Q: The target is a serine/threonine protein phosphatase from Actinomycetes.

Target sequence: MASRFEHRRPEDNEHVGYIELNDDGLFVPFNLLQQPTGEPMELDEAEELLNAAGLKNLAEEWILTNEDGSTTRVRIQEVTRESVVVALALDSETVAKALDLTKSIELQLPTDRLQPST

Starting nanobody, numbered sequentially along the chain: QVQLVESGGALVQPGGSLRLSCAASGFTFGYSTDRWYRQAPGKEREWVAGINPTGGGISYEDSVEGRFTISRDDARNTVYLQMNSLKPEDTAVYYCTKIYYNDERYIIRFYWGQGTQVTVSS

The predicted pose of the binder on its target:
């Protein structure tokens, strides 16, 4: 039975992802969006990968696949264990400033509708 | 509601220095994971520097390492970017992002600033 555990970085106790023990006795690292971030590996390798990545990739721009198949650039605003909230990644030079003015979309996790911009 | 305000962007000659600030309003206390990004006209946004909640885990993009220094004043909820030996390719709008973790509700929130313009002109 696969078992997925929260992983916290030792230096600051920040929740940086999940690690799942697979049926082959290897460990798969996952980000906070519950997406795999590496192939199955040894535990210490998975821990180091998540510790080094931290949350920096979540602070990047992401690509949302819309219901009609088109794509939209978004930024992550909020993540919980069960959901992610994204907002349109509008050019800050053209958008009046506050996140409270930006349309947001909530998705249940896991989702195949969000991928890193590159 | 939390708002981030970047400041300190200016026009500067190559070799010059600037110090950017990103102040968070709407908080009185706390730590965040803070990051600086930049975006030049017609280019993708790129990560520049980051600092973890306890002041450890400082990291830089290769092209700025040794020239830029990130730091944070937790009492003021302000993150800084000291930029030295500035080059024309450093010209961009610089944005800060603060990532807060609410242990009670297990919620991680991301805030972005509106940006501050840095121009390095020969």

A: Every structure and effect on binding described here is computed, not measured.

Q: What does T33N/Y106F do for the binder in the first trial?

A: The predicted effect is positive, and this design becomes the template for further swaps. In CDR1, asparagine keeps threonine's hydrogen bond to target E14. In CDR3, ring 106 loses its hydroxyl and shifts from target H15 and R81 to E78. Binder Y37 also loses a hydrogen bond, so the contacts don't readily explain the gain.

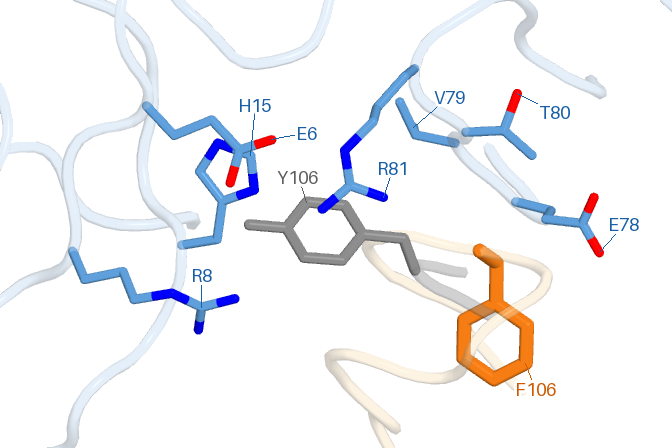
Y106F near target H15, E78 and R81, with the old side chain gray, the new one orange and target residues blue. These views use one predicted model apiece and draw its polar contacts as dashes; a bond that most other predictions lack is treated as absent in the text.

Q: What about I108W/F110V, both in CDR3?

A: This pair has a positive predicted effect and is carried forward. Tryptophan retains isoleucine's contacts with target L32, L55 and V79 and adds H15 and L58. Valine gives up target A59 but stays against L58, I76 and Q77. The backbone hydrogen bonds to the target strand at Q77 and V79 survive. Fuller coverage of this largely hydrophobic patch may help, though neither swap is tested alone.

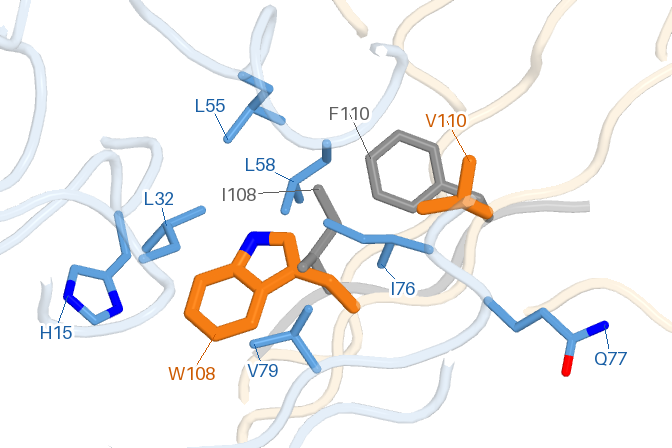
I108W/F110V among target H15, L32, L55, L58, I76, Q77 and V79.

Q: How does Y31N in CDR1 fare?

A: Its predicted effect is negative, so the template keeps tyrosine. Neither residue holds a steady contact with the target. Elsewhere, binder R35 leaves target K56 and binder F106 leaves target R81, so the cost may be indirect, perhaps through loop shape.

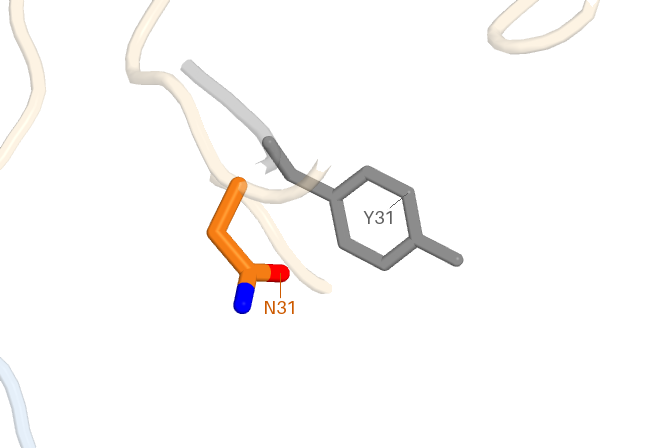
Y31N, with no target residue close enough to be drawn.

Q: And R35V, also in CDR1?

A: The predicted effect is neutral, and R35 stays. Arginine rests against target K56, whereas the shorter valine touches A59. New contacts, including binder W47 against target K56, may compensate.

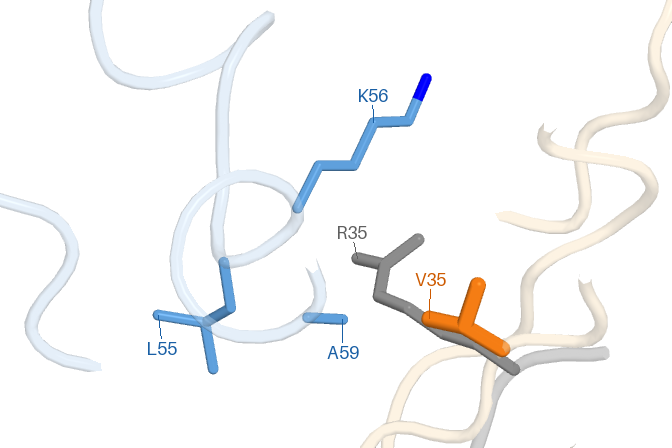
R35V beside target L55, K56 and A59.

Q: What if that swap is R35S instead?

A: Again the prediction is about level, leaving the template unchanged. Serine makes no lasting target contact, but binder W47 meets target K56 and binder Y37 hydrogen-bonds to that lysine's backbone. Both trials suggest that neighbors can cover for the arginine.

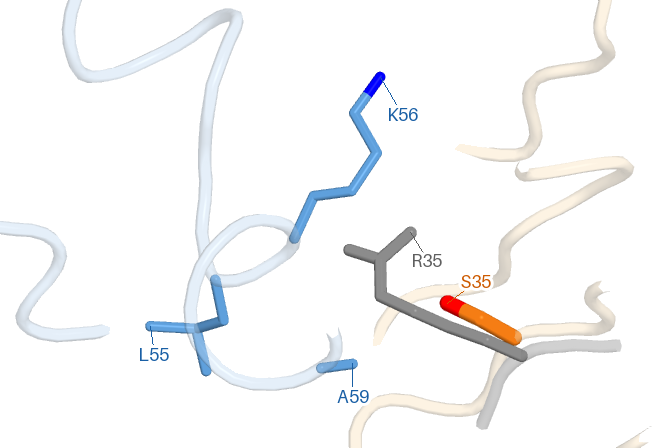
R35S beside target L55, K56 and A59.

Q: What comes of T97F/F106K in CDR3?

A: Predicted binding hardly changes, and neither swap is kept. Threonine touches target A59, and phenylalanine extends that contact to L58. Lysine gives up the ring's contact with target R81 and sits near the like-charged R8. A gain and a loss may cancel, or both may be unimportant.

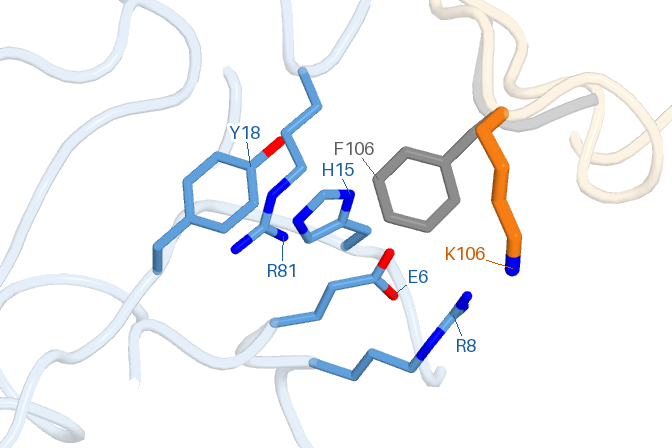
F106K near target E6, R8, H15, Y18 and R81.

Q: How does N33L/W108I turn out?

A: The predicted effect is strongly negative, so the template stands. Leucine touches target L55, as asparagine does, but also lies against E14, whose carboxylate its side chain cannot hydrogen-bond. Isoleucine keeps the backbone bond to target V79 but loses packing with H15, L55 and V79. A greasy group beside a charge and a less filled patch are both plausible costs, which this trial cannot separate.

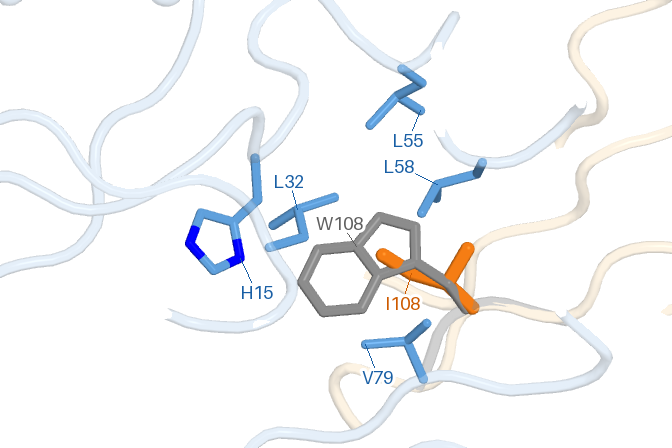
W108I among target H15, L32, L55, L58 and V79.

Q: What does G57L/F106Q/I107L do?

A: It is neutral in the prediction and is not adopted. In CDR2, leucine trades glycine's backbone hydrogen bond to target E11 for contact with R9 and E11. In CDR3, glutamine leaves target R81 and only grazes T80, while binder L107 keeps target T80 but loses E78.

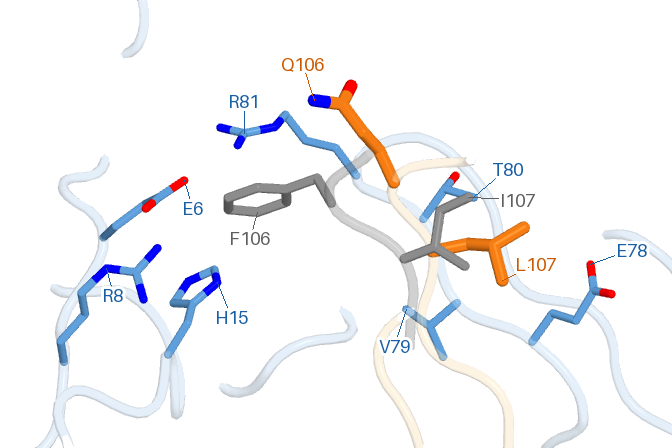
F106Q/I107L near target E78, T80 and R81.

Q: And G57R by itself?

A: Here the predicted effect is positive, and R57 joins the template. In place of glycine's backbone bond, arginine forms a salt bridge with target E11 and lies along R9 and E11. Binder F106 also gains contact with target Y18. The charge pairing probably outweighs repulsion from target R9. Leucine reaches the same residues without a net gain, which fits, although other swaps accompany it.

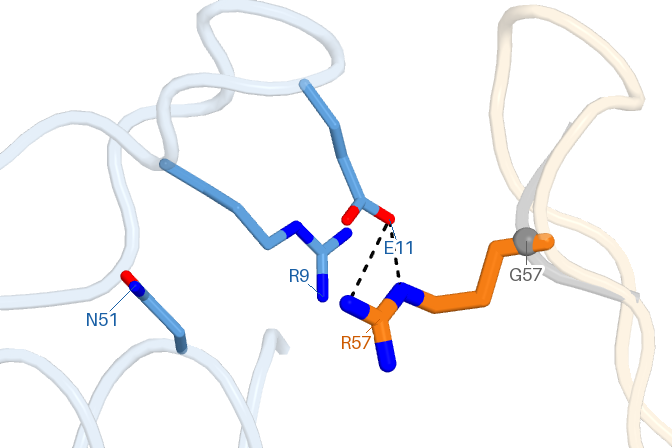
G57R near target R9, E11 and N51.

Q: What happens with N33G/P53A/R109K?

A: The trio has a negative predicted effect and is dropped. Glycine loses asparagine's hydrogen bond to target E14 and its contact with L55. In CDR2, alanine merely brushes target E14, where proline sits against it. In CDR3, lysine preserves arginine's salt bridge to target E78. Thinner contact around E14 seems the likelier cost, even though binder S32 gains a hydrogen bond there.

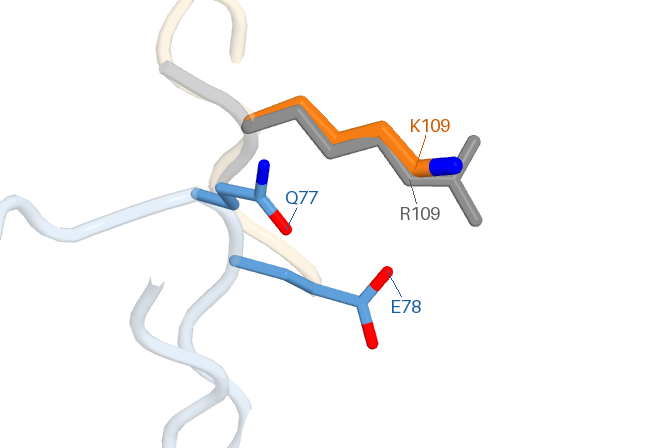
R109K beside target Q77 and E78.

Q: How about N33S/Y101S/W108I?

A: The predicted effect is neutral, so the template holds. Binder S33 loses the hydrogen bond and only skims target E14 and L55. In CDR3, S101 gives up tyrosine's contact with target H15, and isoleucine again sheds packing with target H15, L55 and V79. Since W108I is tolerated here, the large drop with N33L/W108I may owe more to leucine, though the templates differ.

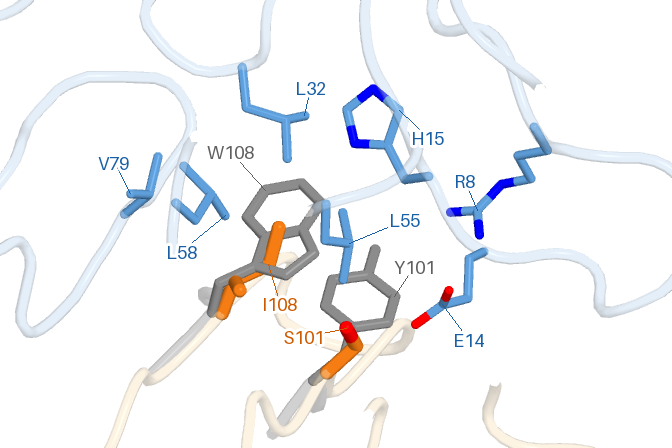
Y101S/W108I near target H15, L32, L55, L58 and V79.

Q: What is the result of P53H/F106D/W108Y?

A: The predicted effect is positive, and all three enter the template. Where proline simply touches target E14, histidine hydrogen-bonds to it and to the D12 backbone. Aspartate exchanges the ring's contacts with target E6, H15 and Y18 for a salt bridge to R81, despite the nearby negative charge of E6.

Tyrosine still covers target L32, L55 and L58 and keeps the V79 backbone bond, while adding hydrogen bonds to E14 and the H15 backbone. Binder Y101 also gains one to target R8. Better pairing with the polar rim of the hydrophobic patch may explain the gain, but no single swap can take the credit.

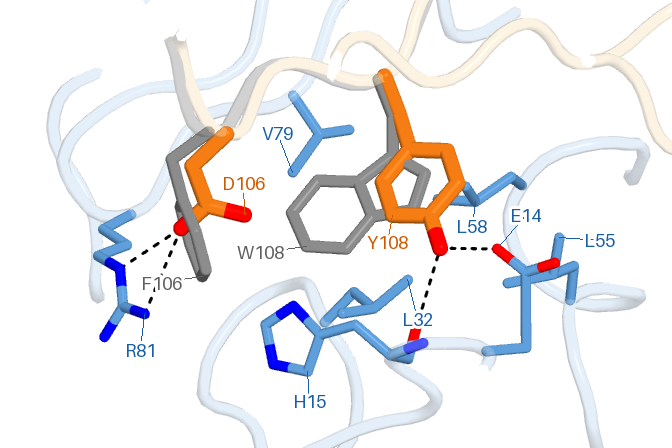
F106D/W108Y among target E14, H15, L32, L55, L58, V79 and R81.

Q: Where does R57N/I99W lead?

A: To a strongly negative predicted effect, and both are discarded. In the template, R57 pairs with target E11 and hydrogen-bonds to the N51 backbone, while I99 in CDR3 nestles against target L55 and L58. The variant cannot be placed reliably on the target, so its contacts are unknown. Losing the salt bridge or crowding the helix with tryptophan could be responsible, but both are conjecture.

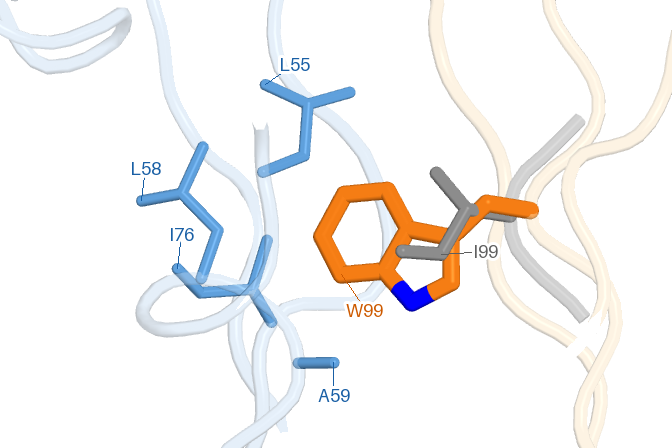
I99W near target L55, L58, A59 and I76.

Q: What does D106F/Y108I change?

A: Little in predicted binding, so the template is retained. Phenylalanine replaces the salt bridge with packing against target H15, Y18, T80 and R81. Isoleucine loses tyrosine's hydrogen bonds to target E14 and H15 and its L55 contact, but keeps the V79 backbone bond. Binder R35 and Y37 gain polar contacts with target E60, which may offset those losses.

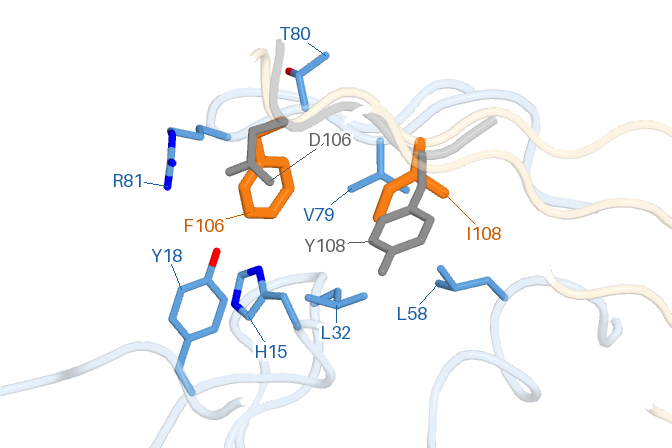
D106F/Y108I among target H15, Y18, L32, L58, V79, T80 and R81.

Q: And D103S in CDR3?

A: Its predicted effect is neutral, and D103 remains. Aspartate forms a salt bridge with target R8, while serine has no stable target partner. That bridge appears dispensable, perhaps because pairing the charges barely repays the cost of removing their water.

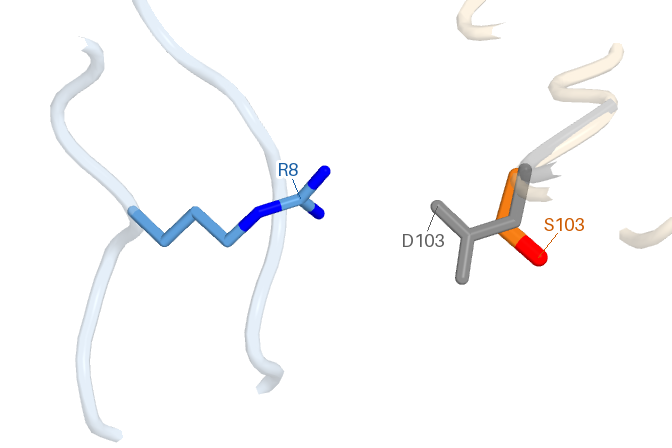
D103S beside target R8.

Q: How does Y31R/H53N/R57D compare with the template?

A: The predicted effect is negative, and none is kept. Arginine loses tyrosine's faint contact with target N13 and E14. Asparagine keeps a hydrogen bond to target E14 but not histidine's hold on D12, and binder Y108 loses its own bond to target E14. Aspartate puts a negative charge beside target E11, where arginine makes a salt bridge. That repulsion is a plausible contributor, though it is not isolated.

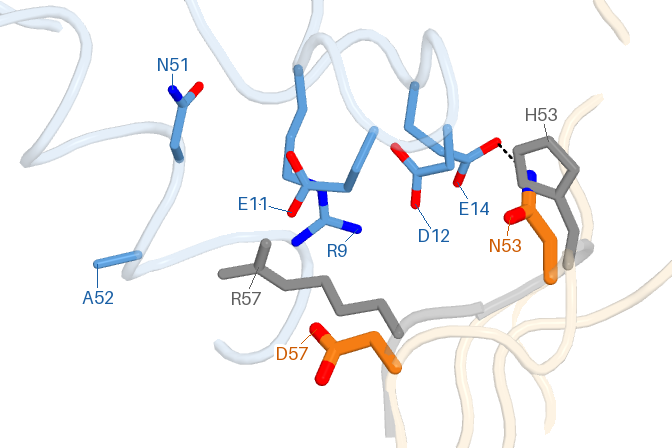
H53N/R57D near target R9, E11, D12, E14 and N51.

Q: Which design is best overall?

A: The one carrying T33N/P53H/G57R/Y106D/I108Y/F110V relative to the start. Its predicted binding is far better than the starting nanobody's, and its interface is modelled with confidence.

Its sequence: QVQLVESGGALVQPGGSLRLSCAASGFTFGYSNDRWYRQAPGKEREWVAGINHTGGRISYEDSVEGRFTISRDDARNTVYLQMNSLKPEDTAVYYCTKIYYNDERDIYRVYWGQGTQVTVSS

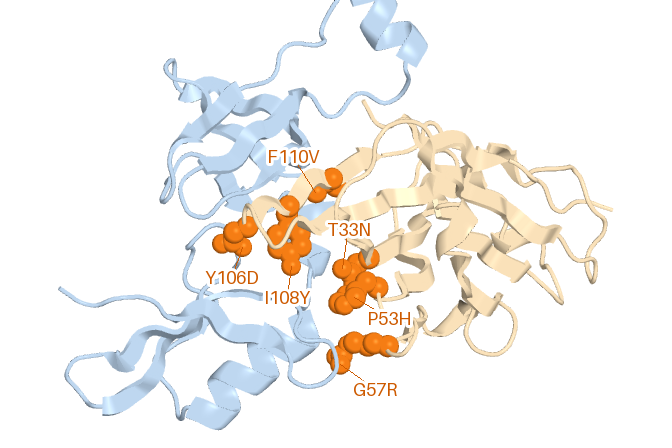
The whole final complex, with the target pale blue, the binder pale orange and side chains that differ from the start as orange spheres.

Q: What does this target want from a binder?

A: The predictions favor a CDR3 whose backbone at 108 and 110 pairs with target V79 and Q77, while hydrophobic side chains at binder 99, 108 and 110 cover target L32, L55, L58 and I76. An aromatic at 108 features in improved designs, with tyrosine also reaching polar partners, though isoleucine can be tolerated.

Around that core, they favor arginine at binder 57 facing target E11, the only gain traced to a single swap. Hydrogen-bonding side chains at binder 33 and 53 appear to suit target E14 and D12, and a positive charge at binder 109 complements target E78. Binder positions 35, 103 and 106 are more forgiving.

The predictions argue against Y31N, despite its lack of steady contact. Less certainly, since these swaps come in combinations, they disfavor leucine or glycine at binder 33, alanine or asparagine at 53, asparagine or aspartate at 57, and tryptophan at 99.